Client: The target is a type II toxin-antitoxin system RelE/ParE family toxin from Actinomycetes: MKTIEAAKDRDGAEQAANFIAKLERSRRRKDRDRIADIAVRFNDFAVNGRLRAPREINDLEDGIKEIKAGDVRLPFYEEQAGGHRGLVRLTHGFSKKQQKCPLKEIRKAIAIRREDQQQ

The starting binder is a nanobody: QVQLVESGGGMVQPGGSLRLSCAASGFTFSDYGMSWVRRAPGKGPEWVSVILWDGGFTSYADSVEGRFTISRDNAKNTLYLQMNSLKPEDTALYYCARLPISRGGDLRVYWGQGTQVTVSS

Structure prediction before any mutation:
Amino acid sequence: MKTIEAAKDRDGAEQAANFIAKLERSRRRKDRDRIADIAVRFNDFAVNGRLRAPREINDLEDGIKEIKAGDVRLPFYEEQAGGHRGLVRLTHGFSKKQQKCPLKEIRKAIAIRREDQQQ
Amino acid sequence: QVQLVESGGGMVQPGGSLRLSCAASGFTFSDYGMSWVRRAPGKGPEWVSVILWDGGFTSYADSVEGRFTISRDNAKNTLYLQMNSLKPEDTALYYCARLPISRGGDLRVYWGQGTQVTVSS
């Protein structure tokens, strides 16, 4: 099993949680479908501790990975919590339709990891 | 403290029914997605069903779809699983879990101690 948490940026903001909350408040059917996809993916990852590459999870760069849920991407890094359990810290969320540059998202995840670890 | 307490398990014959309950406390229940997870003897955990905070979305594992129904009563802080047409392969320890999907921004997963369901002749 894995623990999933939102990383905090330098301002203490939990950008991944804020992204999910925005989808949850939306009335658009597309955003409801995104929430459903995220819910299934998170439940599977937290319970089973693994996802299927490349469809559900992907390695990016510098220890950053991403959870894939439909067109939503949730970059994360892992910290050891001890034993066989891992801490999954989500840096932020984005949809492919809203982002043009994958390298920008990787750099953002690395920056947020640094800020989270300095807390 | 987040607490999740499952109940309603027991022994039942194949084809029978059981209703599981999960009492939640220590958090704003209506802000969180919830799930049922089961662990069969000698097996790893398997998710069974998920429900969003308002009940507006539910999903089921293929193995239980059509037989199990997840529901919630936010006024009573209680999650339910109605299990019909039970089969021997449904024998497992059933856990209630708080999903890492919430209106409140907390993405941590919590689960209870579980309630045993045994389906045998």
């Amino acid at each position: 099993m894995k623990t999933i948490e939102a990383a905090k940026d330098r301002d203490g903001a939990e950008q991944a949680a804020n992204f999910i909350a925005k989808l949850e408040r939306s009335r658009r059917r597309k955003d409801r479908d995104r929430i459903a996809d995220i819910a299934v993916r998170f439940n599977d990852f937290a319970v089973n501790g693994r996802l299927r590459a490349p469809r559900e999870i992907n390695d990016l760069e510098d220890g950053i990975k991403e959870i894939k849920a439909g067109d939503v991407r949730l970059p994360f890094y892992e910290e050891q919590a001890g034993g066989h359990r891992g801490l999954v810290r989500l840096t932020h969320g984005f949809s492919k339709k809203q982002q043009k540059c994958p390298l920008k998202e990787i750099r953002k995840a690395i920056a947020i990891r640094r800020e989270d670890q300095q807390q | 403290q987040v607490q999740l307490v499952e109940s309603g398990g027991g022994m039942v014959q194949p084809g029978g029914s059981l209703r599981l309950s999960c009492a939640a406390s220590g958090f704003t229940f209506s802000d969180y997605g919830m799930s049922w997870v089961r662990r069969a003897p000698g097996k790893g955990p398997e998710w069974v069903s998920v429900i969003l905070w308002d009940g507006g979305f539910t999903s089921y594992a293929d193995s239980v779809e059509g037989r199990f129904t997840i529901s919630r009563d936010n006024a009573k802080n209680t999650l339910y699983l109605q299990m019909n047409s039970l089969k021997p392969e449904d024998t497992a320890l059933y856990y209630c879990a708080r999903l890492p999907i919430s209106r409140g921004g907390d993405l941590r997963v919590y689960w209870g101690q579980g309630t045993q369901v045994t389906v045998s002749s």

How does it sit?

Consultant: Mostly against the target's helices. Numbering each chain sequentially, without an antibody scheme, the binder's CDR2 covers target E24, I35 and A36, while its framework meets M1, N43, D44 and V47. CDR3 reaches across the helices to the target strand carrying I4, E5 and A6. All structures and binding changes here come from computation, not measurement.

Client: What does L107V/V109Q do in the binder?

Consultant: L107 starts against target E5, A6 and I20, and V109 against A46. This variant is predicted to bind more tightly and becomes the baseline. V107 contacts target I4, E5, A6 and L90, while Q109 skims the strand and A46. A closer fit along the strand may help, but neither substitution can be credited alone.

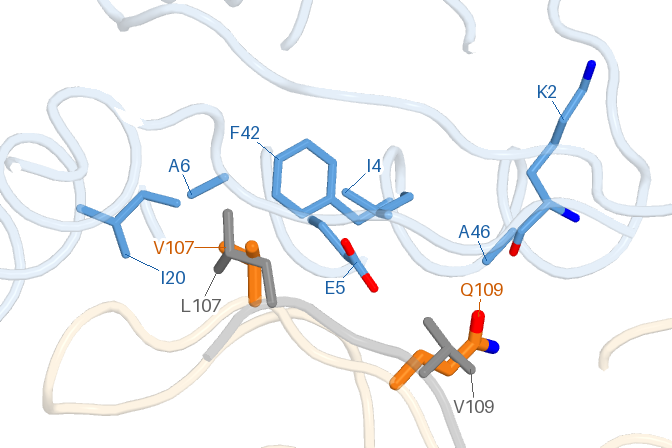
L107V/V109Q near target I4, E5, A6 and A46, with old side chains gray, new ones orange and target residues blue. Dashes in these pictures mark polar contacts in a single prediction; a bond that most other predictions lack is treated as absent in the text.

Client: And F57M/V107I?

Consultant: F57 rests on target A36 and V40, and V107 on the strand and L90. Predicted binding is about the same, so the baseline stays. M57 loses target V40 and I107 loses L90, but binder Q109 gains a hydrogen bond to the target's I4 backbone, which may compensate.

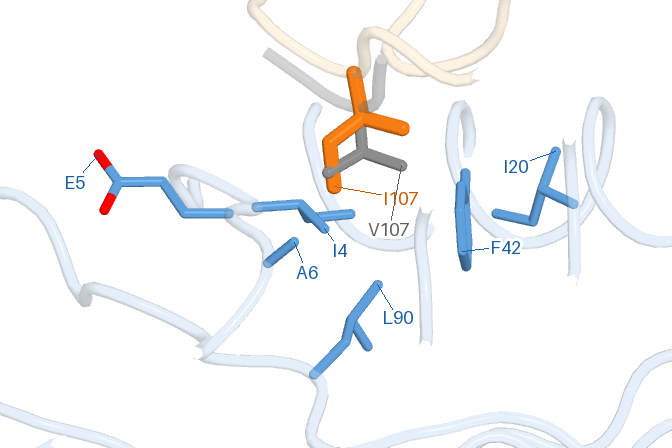
V107I beside target I4, E5, A6 and L90.

Client: What about I101L/G105N?

Consultant: I101 nestles among target I35, I38 and A39, while G105 grazes A17, I20 and A21. The pair is predicted to impair binding. L101 touches target I20 and A39, N105 only brushes E14, and binder V107 loses target L90. Leucine branches differently from isoleucine and may fit this hydrophobic patch less well.

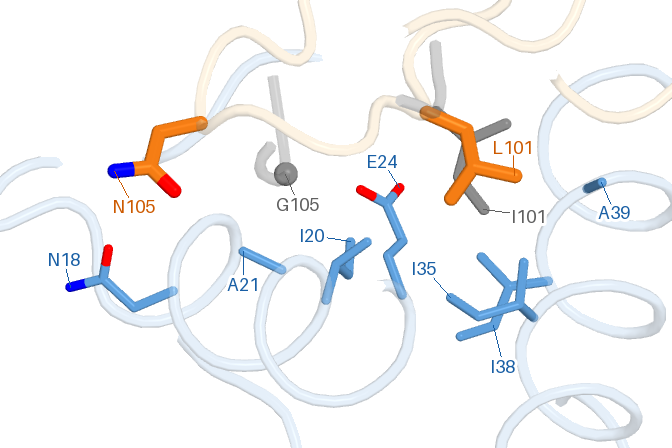
I101L/G105N with target I20, A21, I35, I38 and A39.

Client: How does V50Q/L52M fare?

Consultant: V50 lies against target N43, and L52 against I35. The variant is predicted to bind much more weakly. It cannot be placed reliably on the target, so contacts offer no explanation. Possibly the longer, polar glutamine is hard to accommodate where valine sits.

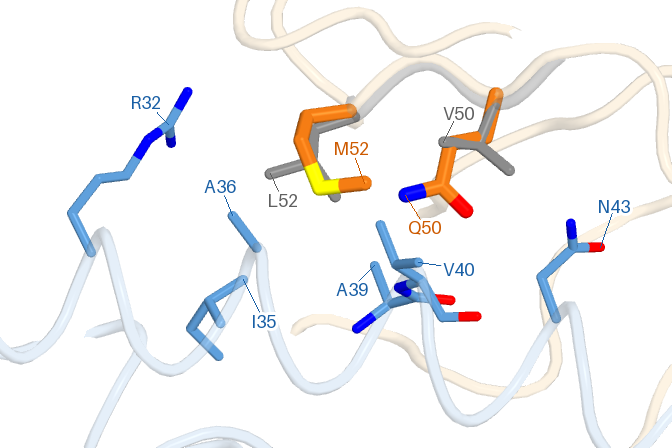
V50Q/L52M laid onto the baseline pose, near target I35, A36 and N43.

Client: What happens with L99E/G105R?

Consultant: L99 contacts target N43, and G105 lies lightly against A17, I20 and A21. These substitutions are predicted to impair binding. E99 still meets target N43, and R105 hydrogen-bonds to N18 but approaches the positive R25. That repulsion, or partly burying the glutamate, may outweigh a new salt bridge between binder R108 and target E5.

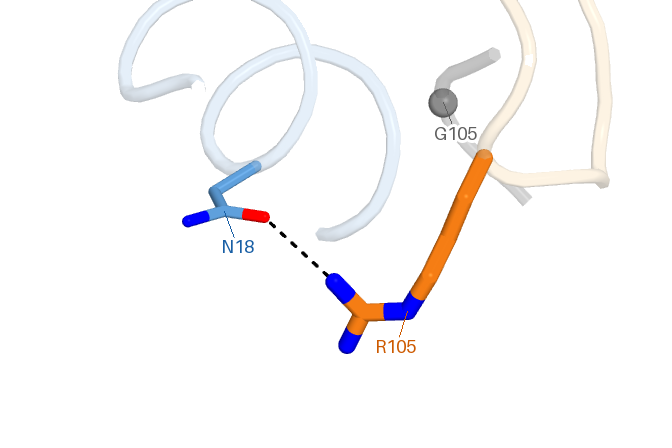
G105R near target N18, with the old binder laid onto the new pose.

Client: And S59V/V107L?

Consultant: S59 hardly reaches target V40, while V107 touches I4, E5, A6 and L90. This variant is predicted to bind much more tightly and becomes the baseline, retaining Q109. V59 now sits against target V40, and the restored L107 against E5 and A6. Hydrogen bonds appear from binder W47 to target D44 and from Q109 to the target's I4 backbone. Pairing two hydrophobic valines plausibly helps, though S59V is not tested alone.

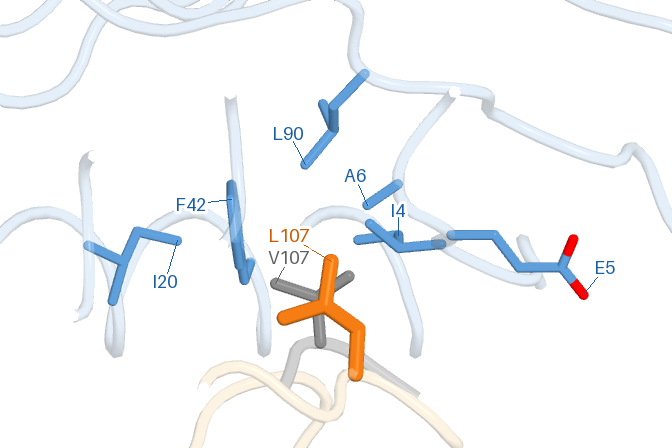
V107L beside target I4, E5, A6 and L90.

Client: What does P100V/G105F do?

Consultant: P100 sits on target I4 and F42, and G105 just reaches A17. The pair is predicted to impair binding severely. The pose shifts: V100 has no stable contact, while F105 meets target F42, N43 and A46 and forms a backbone hydrogen bond with I4. Replacing both a rigid proline and a flexible glycine probably reshapes CDR3.

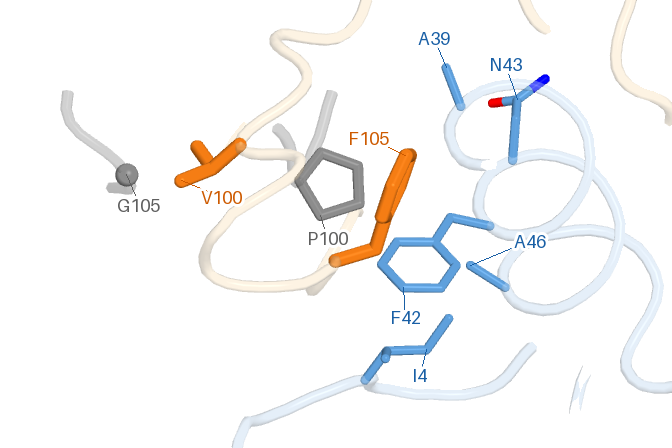
P100V/G105F near target I4, F42, N43 and A46, with the old binder laid onto the new pose.

Client: How about F57R/L99V?

Consultant: F57 covers target A36 and V40, and L99 touches N43. The variant is predicted to bind more weakly. R57 forms a salt bridge with target D33 but leaves V40, while V99 adds A39. An exposed charge pair may not repay the lost aromatic packing and the loss of Q109's hydrogen bond to target I4.

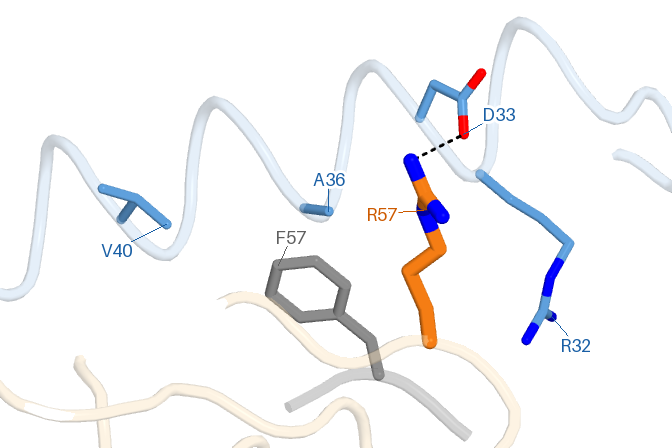
F57R with target R32, D33, A36 and V40.

Client: And D54Q/P100L?

Consultant: D54 makes a salt bridge with target R32, and P100 contacts I4 and F42. This variant is predicted to bind far more weakly. Q54 has no lasting partner, although L100 keeps proline's contacts. The missing charge pair, a looser loop or both could be responsible.

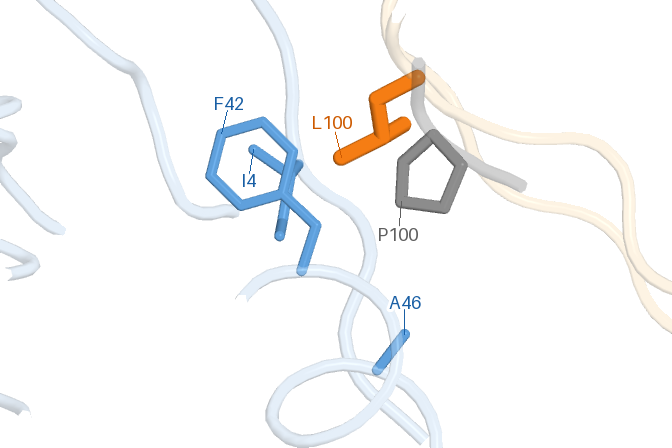
P100L beside target I4, F42 and A46.

Client: What comes of R103N/G105Y?

Consultant: R103 lies along target E24 and forms a salt bridge with it; G105 grazes A17. The substitutions are predicted to impair binding greatly. N103 has a backbone hydrogen bond to target E24, and Y105 contacts A17, N18 and A21 and hydrogen-bonds to R25. These additions apparently cannot replace the salt bridge and the lost bond from binder W47 to target D44.

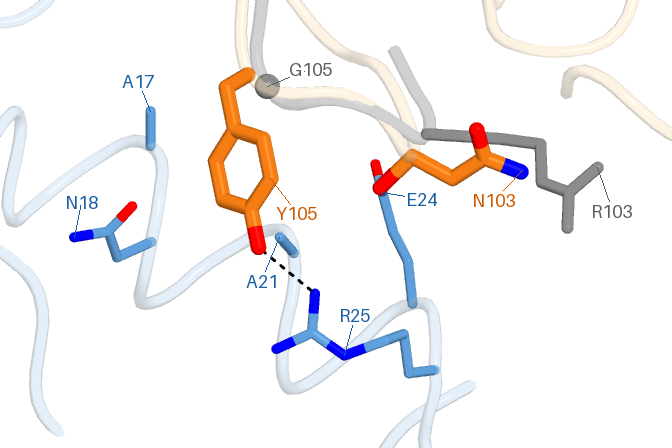
R103N/G105Y with target A17, N18, A21, E24 and R25.

Client: What about F57L/I101G?

Consultant: F57 spans target A36 and V40, and in this baseline I101 meets I20, I38 and A39. The variant is predicted to bind much more weakly. L57 keeps only target A36, G101 scarcely touches anything, and binder R103 loses its salt bridge. Glycine has no side chain, which probably leaves the hydrophobic patch unfilled.

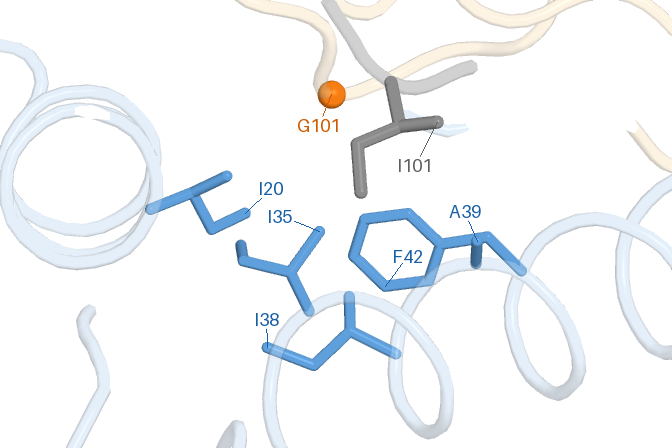
I101G among target I20, I35, I38, A39 and F42.

Client: How does F57W/L107H compare?

Consultant: F57 lies on target A36 and V40, and L107 on E5 and A6. Together the substitutions are predicted to impair binding sharply. The binder shifts, with W57 moving to target R32 and H107 to A17 and a hydrogen bond with E14. The bulkier ring and the more polar histidine may not suit the original sites.

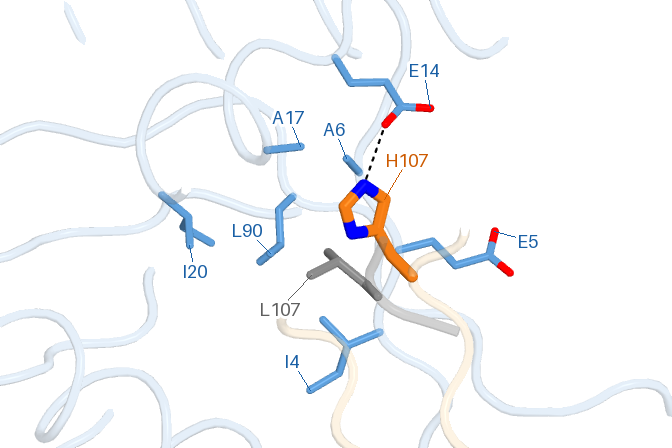
L107H near target E5, A6, E14 and A17.

Client: And F57M/R103P?

Consultant: F57 touches target A36 and V40, while R103 pairs with E24. This variant is predicted to bind far more weakly. M57 retains target A36, and P103 merely brushes A21 and E24. Because F57M also appears in an earlier neutral pair, suspicion falls on proline, which removes the charge and constrains the backbone, though the backgrounds differ.

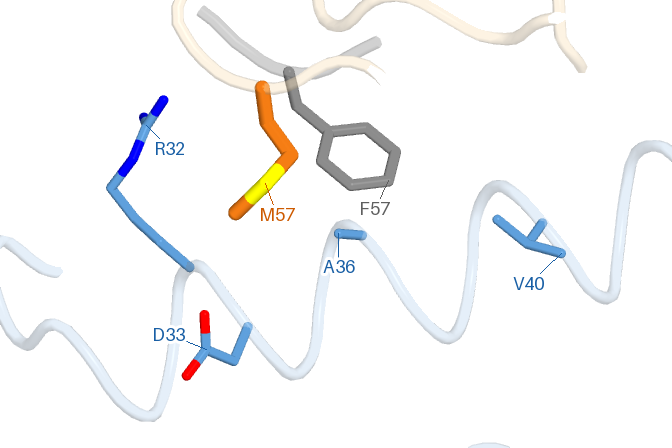
F57M beside target R32, D33, A36 and V40.

Client: What does S35G/F57L do?

Consultant: Binder S35 makes slight contact with target N43, and F57 covers A36 and V40. The pair is predicted to impair binding heavily. G35 has no steady contact, L57 misses target V40, and binder W47 loses its hydrogen bond to target D44. Reduced packing may combine with glycine loosening the binder's own structure.

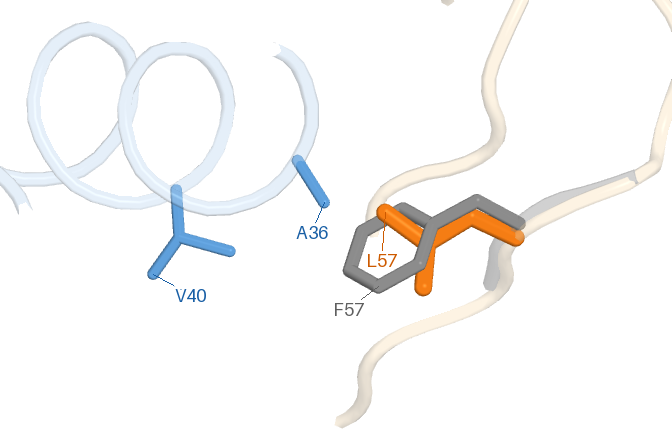
F57L with target A36 and V40.

Client: How about F57H/Q109G?

Consultant: F57 rests on target A36 and V40, and Q109 hydrogen-bonds to the backbone of K2 and I4. The variant is predicted to bind much more weakly. H57 holds only target A36, and G109 has no consistent partner. Releasing the strand and uncovering V40 could both contribute.

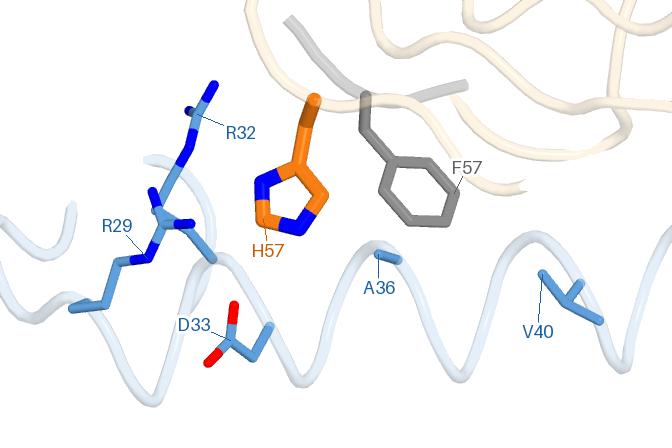
F57H near target R32, D33, A36 and V40.

Client: What happens with D54Q/P100M?

Consultant: D54 pairs with target R32, and P100 sits against I4 and F42. These substitutions are predicted to impair binding greatly. In a shifted pose, Q54 meets target E24 and M100 keeps only I4. Charge and loop shape are again plausible causes, but both variants containing D54Q also replace proline, so the effects cannot be separated.

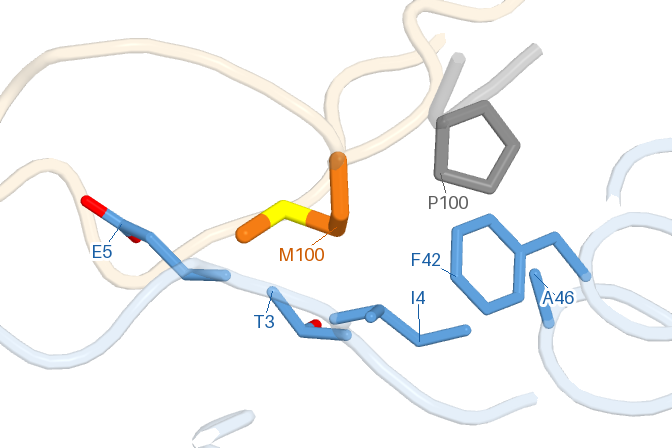
P100M beside target I4, F42 and A46.

Client: And I101N/R103H?

Consultant: I101 contacts target I20, I38 and A39, and R103 bridges to E24. The variant is predicted to bind far more weakly. N101 only skims target E24, and H103 finds no stable contact. Polar asparagine probably suits the hydrophobic patch poorly, and mostly neutral histidine is an unlikely substitute for arginine's charge.

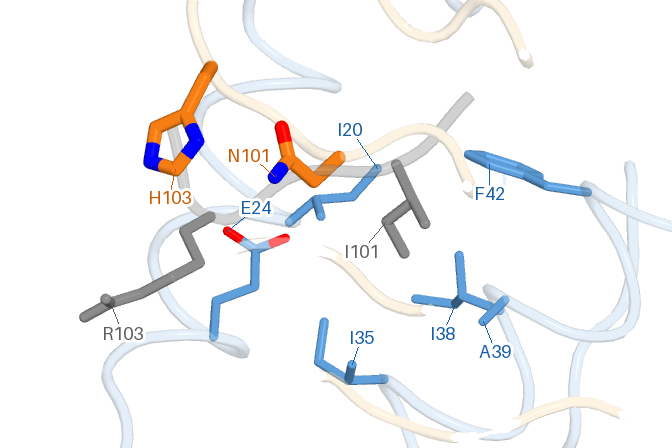
I101N/R103H with target I20, E24, I38 and A39.

Client: What about D54T/I101V?

Consultant: D54 engages target R32, while I101 reaches I20, I38 and A39. The pair is predicted to impair binding severely. T54 loses the salt bridge, and V101 touches only target A39. Even a slightly shorter hydrophobic side chain may fall short here, though the lost charge could matter as much.

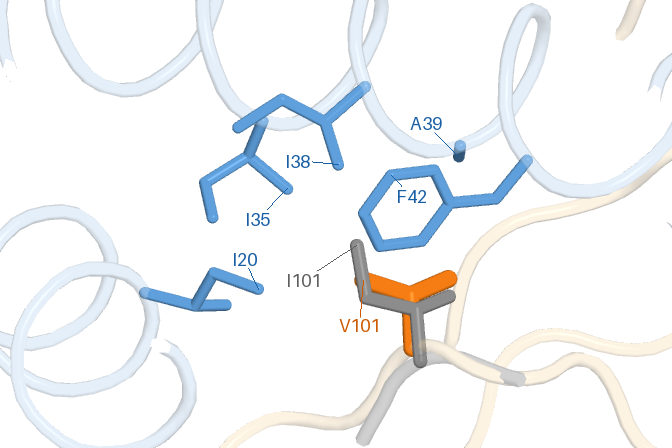
I101V among target I20, I35, I38 and A39.

Client: How does V59L/L99F fare?

Consultant: V59 contacts target V40, and L99 contacts N43. Predicted binding is essentially unchanged, and the baseline stays. L59 keeps target V40, and F99 reaches A39, F42 and N43. That extra packing may be offset in the framework, where binder V37 and P45 leave target V47 and binder W47 loses its hydrogen bond to target D44.

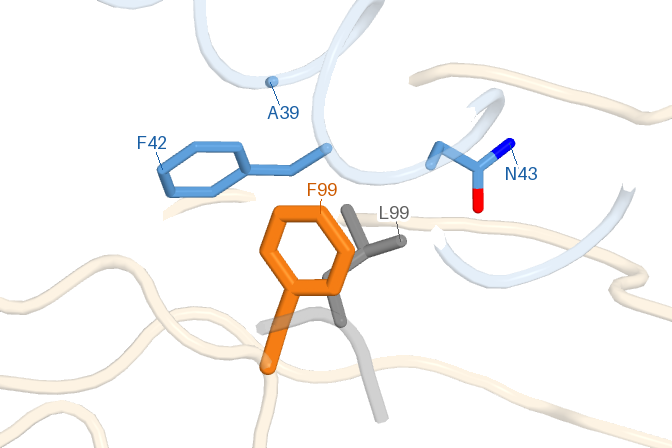
L99F beside target A39, F42 and N43.

Client: Which design comes out best overall?

Consultant: The one carrying S59V/V109Q, with position 107 back at leucine. Its interface is modelled with confidence, and it is predicted to bind much more tightly than the start: QVQLVESGGGMVQPGGSLRLSCAASGFTFSDYGMSWVRRAPGKGPEWVSVILWDGGFTVYADSVEGRFTISRDNAKNTLYLQMNSLKPEDTALYYCARLPISRGGDLRQYWGQGTQVTVSS

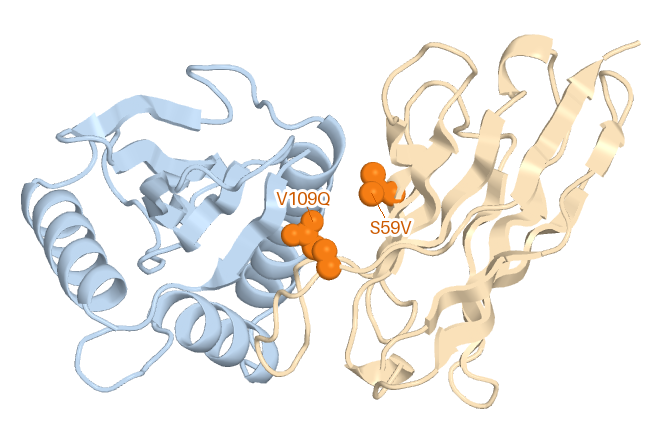
The whole final complex, with the target pale blue, the binder pale orange and the S59V/V109Q side chains as orange spheres.

Client: So what does this target want from a binder?

Consultant: The predictions favor hydrophobic cover for its helices: binder F57 over target A36 and V40, valine or perhaps leucine at 59 against V40, I101 against I20, I38 and A39, and P100 on I4 and F42. Around that, they favor matched polar partners: acidic D54 for target R32, basic R103 for E24, Q109 for the strand backbone, and framework W47 for D44.

Binder positions 99 and 107 appear to accept some hydrophobic alternatives. The predictions argue against shrinking I101 or making it polar, removing either salt bridge, replacing P100 or G105, or changing V50 and L52 together. Since the substitutions come in pairs, these preferences for individual positions remain inferences, but new contacts seldom make up for disturbing the established ones.